# Shaping a minibinder against a KaiC-like domain

Our target was a KaiC-like domain-containing protein from Archaeoglobales, possibly just one domain of it, and our binder was a helical minibinder of 78 residues.

Target sequence: MSMNSLLLISEDGLDSSSILVDISSSVSDMVIWVASEPPDVISKVIDAYDLKGRIHVLSLIQSRKYKSVNVNNLSEIGILLSKISEGMEDFVVLMTAIPELLLIHGLERTYVFLMNVIGKTTNQGRKFIGGITKDAQNKRDEIMISRLFSIVLRYRKWLEGEKWVRNLIIETPIGDLDKDVVELYLRENRIVIPKNVKDAIVHELMD

Starting binder: GERERHARRLREIRRAYREGASDTFIFRHLAHLFRKLGLDAVLDRRGLAFMKSSSSDEAVDAFLEALFAEAERRLGVS

The two are predicted to dock like this:
């Protein structure tokens, strides 16, 4: 359906947020982050990637740090995205709240909402990046949500002995990549995506 | 030629499915192939029906097998 969109499927919330913020900030100067993560996690990721002043947060969790948005009100989310983006020359939308939308509204309403907001964003020449931070949704919902995005990635992390292994799985064909699985590294509070892989993902997002 | 290349790709996707690749991986690779085969309308119609169907594992498998069958029919393979 929409070019210029990416979904990350992950079971690890903090690593997922780091990967998504890295990709988002590589695509645009400004990130509008519709976030379900705890405020402290949001702050930690922003600090780790040195992105203060480059991220506008709409948080599902009420806090003094970030403007909150009501997950029960899809229209409010859409209106606030339009309002915040109105004055921006360059931005990407990052939506990590999708699992919460699925839980509250079900598949059909969430699908229609995402189709509309992704379409509006990408028709303006902007990028849309989504995250599913829990792999607890049923397989049908995951498949159907994935259909709305042009690039789909999966993140997995597991322990081998005393070492964490972190893999990014390419779930859609990406032009120049000849592998479906890429190892990621934790370095200095960041999840490092190998440069050739990140460049290919960013290039595919840019069309 | 091009038909043979697509048939080979379809076989590779079926092999990945048998070997345990995620259902999302299989769906997305089939969707990519459907676009190359001019089957976007078929994919859209089946996707809409799937969204309204049961979320059971059996329904997911049936959906993916139906997509395989559509591609196999288009390519003249079985």

The site centred on a target helix carrying Lys139, Arg140, Ile143, Met144 and Arg147. On one side lay a helical patch with Leu107, Glu108 and Tyr111; on the other, strands and loops with Val152, Glu171, Pro173 and Asp180.

Every structure and binding change you will meet here was computed by a model, and none was measured. A script chose the binder mutations, applying them to the best design so far, which I will call the parent sequence.

## The helical face and its charged edges

We began with F50Q and M51K, which left the predicted hold on the target far looser. In the binder's third helix, Phe50 had rested against the target's Arg140, Ile143 and Met144, and Met51 against Leu107, Glu108, Tyr111 and Met144. The mutant could not be placed reliably. Two polar side chains probably suited this largely greasy surface poorly.

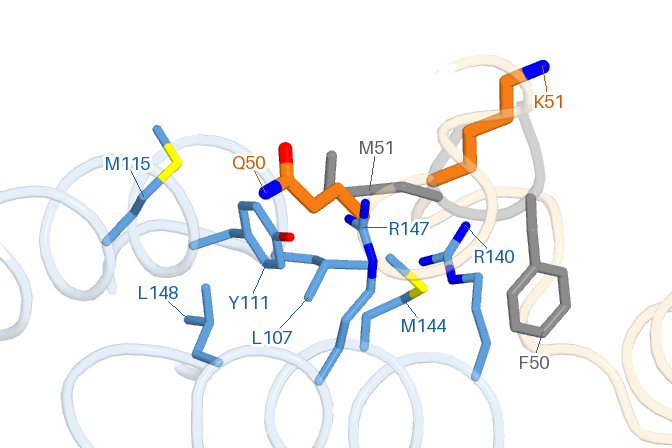
M51K and F50Q laid onto the parent's pose near target Tyr111, Arg140 and Met144, with old side chains gray, new ones orange and target residues blue. In every panel, a dashed line is a polar contact in that particular model; the text follows the consensus of the predictions, so the two can differ.

The D44Q and K52V mutant was predicted to bind worse. The binder's Asp44 had formed a salt bridge with target Arg147, and its Lys52 with target Glu108. The neutral replacements hardly reached those partners, suggesting that at least one charge pair mattered.

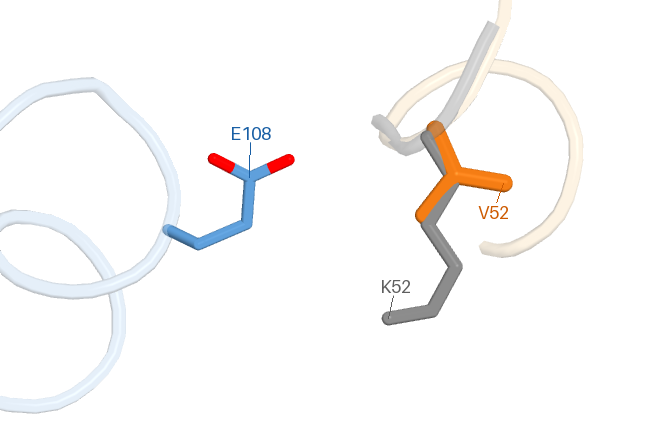
K52V beside target Glu108.

After F25R and F50Y, the modelled interface was much less stable. In the binder's second helix, Phe25 had lain against target Glu171 and Asp180; arginine formed salt bridges with both and hydrogen-bonded to the Ile170 backbone. Tyr50 kept target Arg140 and Met144 but lost Ile143. Since the new charge pairing looked sensible, I suspected the tyrosine, though this mutant could not separate them.

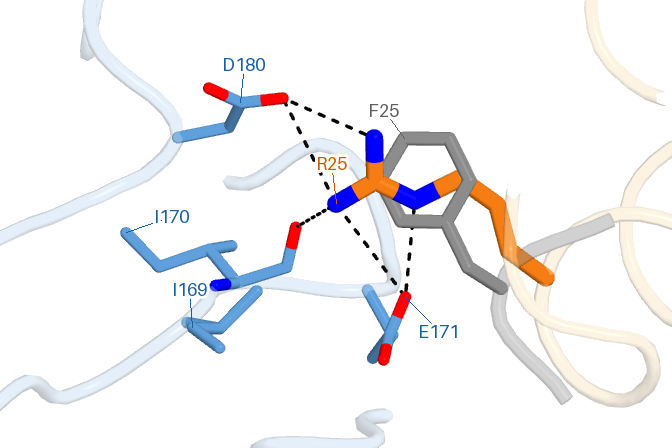
F25R with target Ile170, Glu171 and Asp180.

With R28T and F50M, the predicted verdict on binding was much worse. The binder's Arg28 had reached the backbone of target Ser146 and Phe149 while lying against Val152 and Thr172. The shorter threonine kept Val152 and hydrogen-bonded to the Glu171 backbone instead. Met50 touched target Arg140 and Met144 but missed Ile143. Either change could have been responsible.

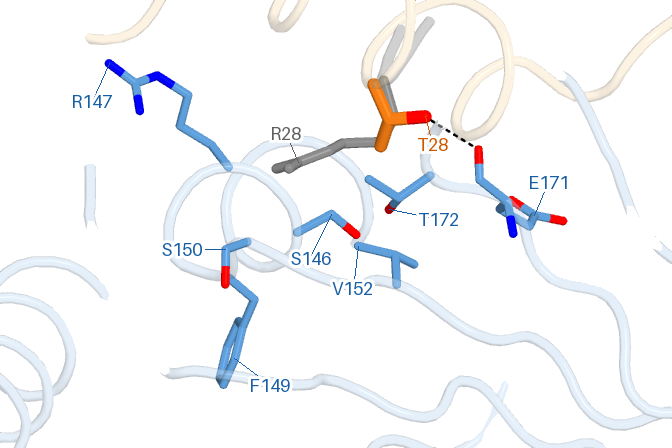
R28T among target Ser146, Phe149, Val152 and Glu171.

H32R and F50H loosened the predicted hold considerably. The binder's His32 had leaned on target Pro173, which arginine only grazed. His50 stayed against target Arg140 and Met144, without Ile143, and its polar ring may have been a poor partner for that surface.

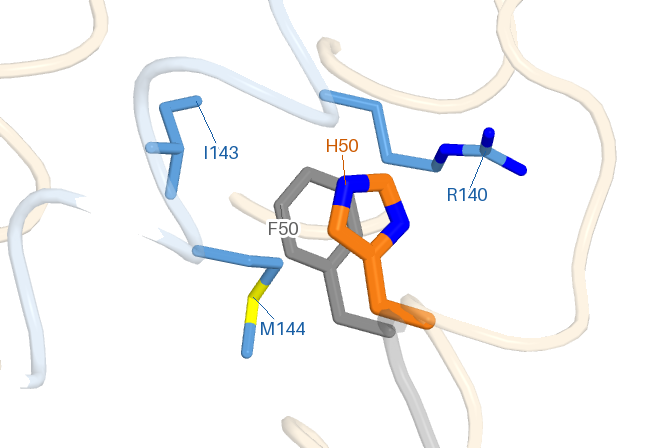
F50H facing target Arg140, Ile143 and Met144.

The D44W and F50W mutant was expected to bind far worse, and no trustworthy arrangement emerged. It gave up the charge that paired with target Arg147 and enlarged the ring facing Ile143 and Met144, so crowding was one possible cause.

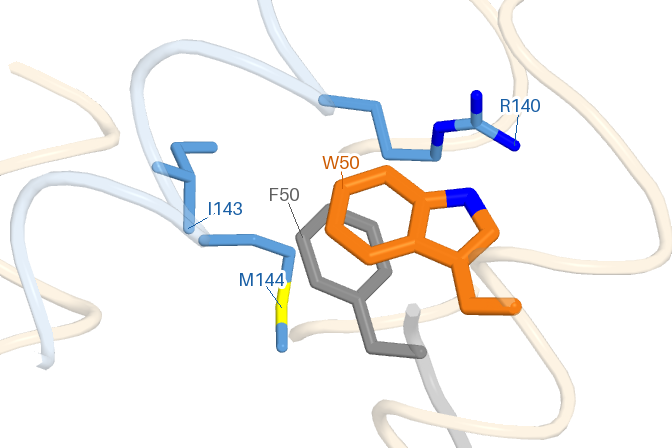
F50W with target Arg140, Ile143 and Met144.

## The backbone near Phe149 and the neighbouring helices

After F27S and R28S, the modelled interface was about as stable as before. Ser27 kept phenylalanine's contact with target Ile143 but lost Arg147, and Ser28 gave up the backbone hydrogen bonds to target Ser146 and Phe149. The binder's Leu43 gained contact with Arg147, perhaps compensating. Apparently neither large side chain was indispensable, and we kept the parent sequence.

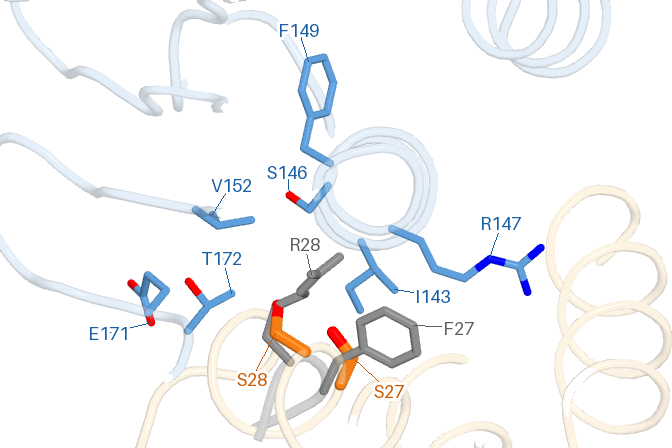
R28S and F27S near target Ile143, Ser146, Arg147 and Phe149.

For H32F and M51K, the computed verdict was a steep decline in binding. Phe32 still met target Pro173, as histidine had. Lys51 retained target Tyr111, Met144 and the backbone bond to Arg140, but lost Leu107 and Glu108. Both mutants carrying this lysine had now fared badly, suggesting that a charge was unwelcome here, although it never came alone.

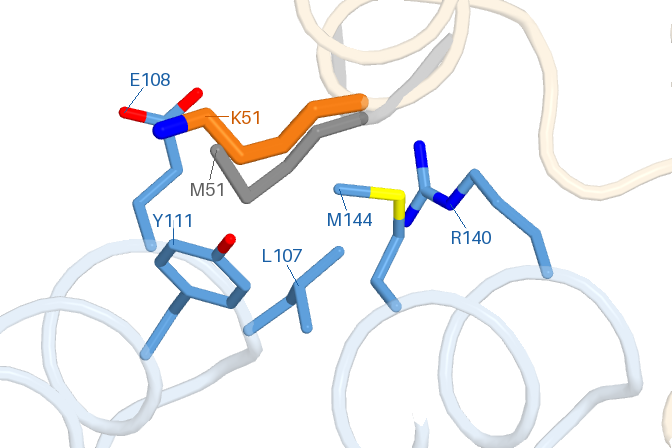
M51K among target Leu107, Glu108, Tyr111 and Met144.

R28E and F50H left the predicted hold far looser, with no dependable placement. Glutamate could not donate the hydrogen bonds that arginine had offered target Ser146 and Phe149, and it brought negative charge near Glu171. His50 had already appeared in a poor mutant, so the blame remained uncertain.

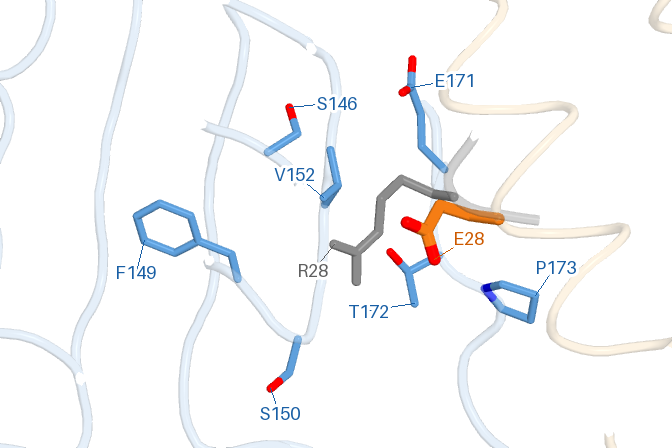
R28E near target Ser146, Phe149 and Glu171.

The R28K and F50L mutant was predicted to bind better, and it became the parent sequence. Lys28 preserved arginine's contacts, including the backbone bonds to target Ser146 and Phe149. Leu50 rested on target Arg140 and Met144, while the binder's Leu43 gained a backbone bond to Arg147 and its Arg35 reached target Met1. Notice that leucine also missed Ile143, so that loss alone could not explain the earlier setbacks. A compact, branched hydrocarbon may simply have fitted better, though the credit belonged to the pair.

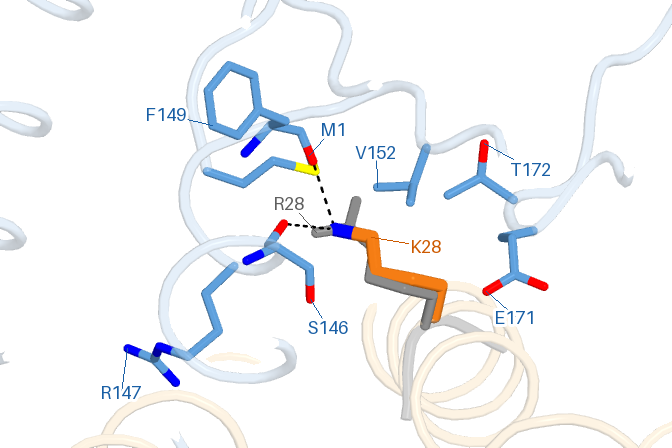
R28K with target Ser146, Phe149, Val152 and Thr172.

After K28R and H32Q, the computed interface was less stable. The restored arginine kept lysine's contacts and added a bond to the backbone of target Ser150, while Gln32 still touched Pro173. Elsewhere, the binder's Phe25 lost a backbone bond to target Glu171, and its Arg35 left Met1. The contacts at the mutated positions did not explain the decline.

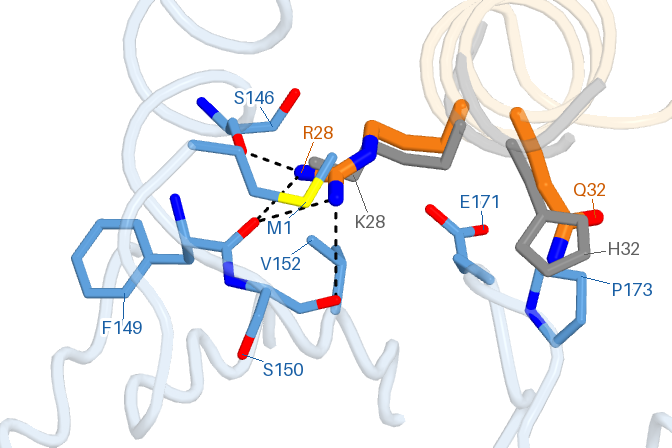
K28R and H32Q near target Ser146, Phe149, Ser150 and Pro173.

## The acidic patch and the surface around Arg140

With F25Y and L50K, predicted binding worsened sharply. Tyr25 stayed against target Glu171 and Asp180, trading a backbone bond to the former for a hydrogen bond to the latter. Lys50 lost leucine's contacts with target Arg140 and Met144, and the binder's Met51 slipped from Leu107 and Glu108. A positive charge on a greasy surface beside an arginine seemed the likelier culprit.

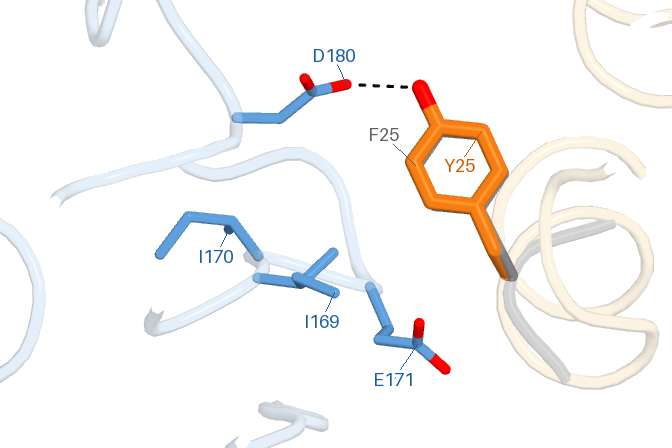
F25Y beside target Glu171 and Asp180.

R35L and S53A left the predicted hold about as it was, and we did not carry them forward. Leu35 largely gave up arginine's contact with target Met1, which suggested that contact was worth little. In the binder's loop, Ala53 kept serine's bond to target Arg140, understandably, since it came from the backbone.

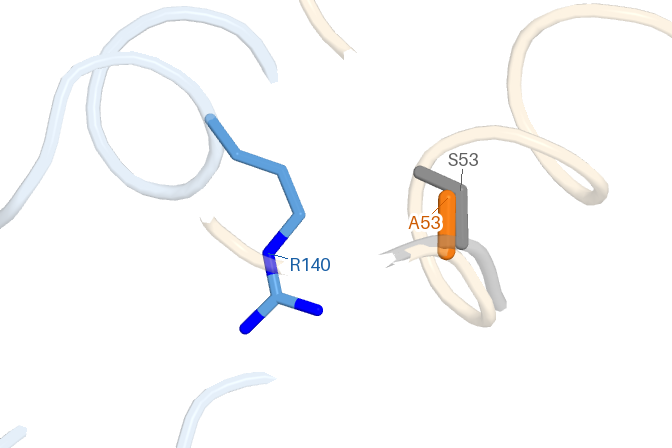
S53A next to target Arg140.

The F25A and F27R mutant was expected to bind much worse, and its position on the target was unresolved. Alanine removed the ring that had covered target Glu171 and Asp180, while arginine put a positive charge where phenylalanine had met Ile143 and Arg147. Since serine had been tolerated at binder position 27, repulsion seemed likelier there than the mere loss of a ring.

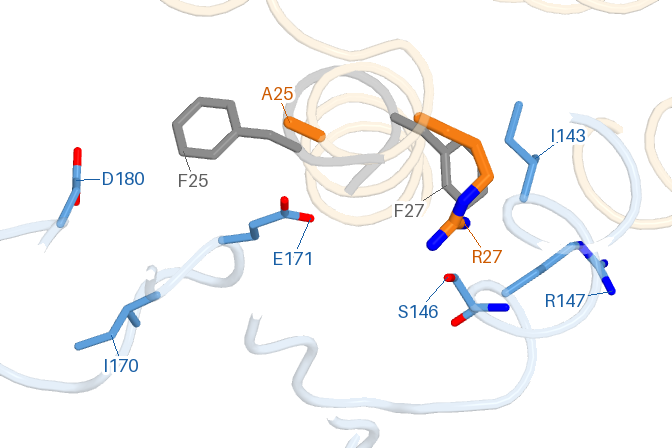
F27R and F25A with target Ile143, Arg147, Glu171 and Asp180.

After M51F and S54P, the modelled interface was far less stable, again without a reliable placement. A rigid ring may not have fitted where methionine had nestled against target Tyr111 and Met144. The binder's Ser54 had only brushed target Arg140, but proline could have distorted the loop whose backbone bonded to it.

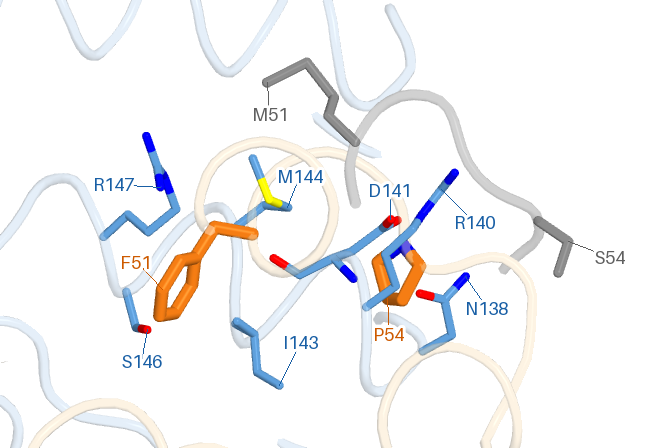
M51F and S54P laid onto the parent's pose near target Arg140, Ile143 and Met144.

## Around Arg147 and Glu171

For F27Y and S55G, the predicted verdict was improved binding, and this became the parent sequence. Tyr27 kept the ring against target Ile143 and Arg147 and added a hydrogen bond to Arg147. Gly55, like serine, scarcely met target Asn138 and Arg140, while the binder's Leu50 now reached Ile143. The hydroxyl offered a tempting explanation, but a more flexible loop could also have helped.

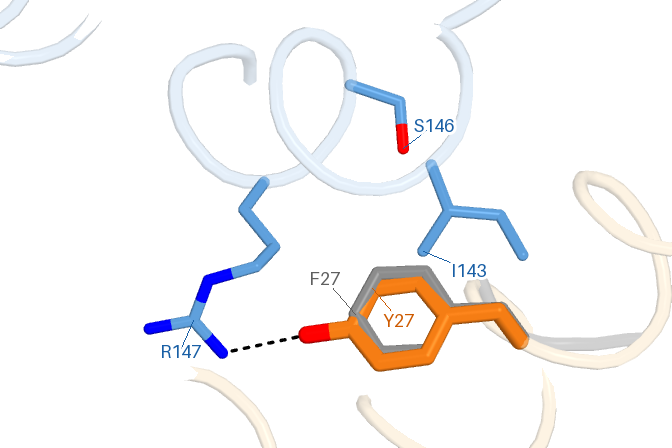
F27Y against target Ile143, Ser146 and Arg147.

F25R and G47L tightened the predicted hold, and both were kept. Arg25 replaced phenylalanine's contacts with salt bridges to target Glu171 and Asp180. In the binder's third helix, Gly47 had hardly touched anything, whereas leucine lay against target Met144 and Arg147, plausibly filling a gap. This gain came even though the binder's Tyr27 and Leu43 lost their hydrogen bonds to Arg147, and its His32 left Pro173. F25R had earlier fared badly alongside F50Y, which reminds us how a partner mutation can colour our judgement.

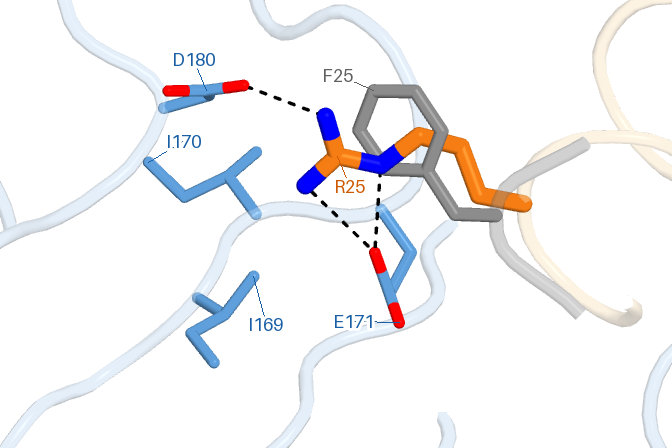
F25R with target Ile170, Glu171 and Asp180.

## What the target asked of a binder

That mutant was the overall best. It carried F25R, F27Y, R28K, G47L, F50L and S55G, had a confidently modelled interface, and was predicted to bind far better than the starting design.

Final binder: GERERHARRLREIRRAYREGASDTRIYKHLAHLFRKLGLDAVLDRRLLALMKSSGSDEAVDAFLEALFAEAERRLGVS

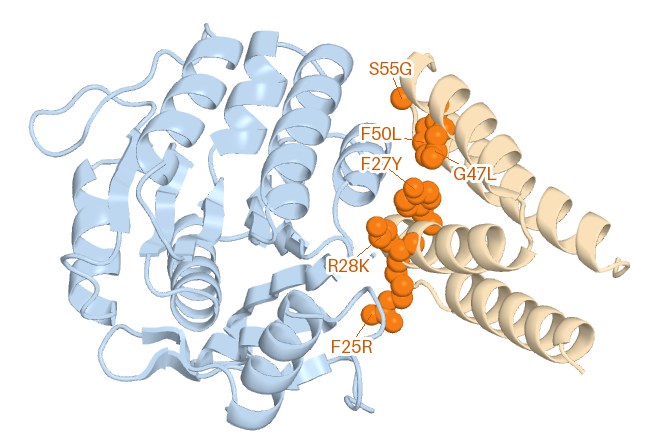
The final complex, with the target pale blue, the binder pale orange and side chains that differ from the start as orange spheres.

So what did the predictions favor? At the centre, they favored medium-sized hydrophobic side chains: binder Leu47, Leu50 and Met51 around target Met144, extending to Ile143 and Tyr111. Beside them, binder Tyr27 covered Ile143 and Arg147, and Lys28 reached the backbone of Ser146 and Phe149, although serines at both binder positions had been tolerated.

Around the rim, they favored complementary charges: binder Arg25 against target Glu171 and Asp180, Asp44 against Arg147, and Lys52 against Glu108. Binder Asp23 paired with target Lys139 from start to finish but was never varied.

Because the mutations came in pairs, the warnings remain inferences. The predictions argued against polar, charged or larger aromatic side chains at binder position 50, lysine or phenylalanine at 51, proline at 54, alanine at 25, positive charge at 27, negative charge at 28, and stripping the charges from 44 and 52.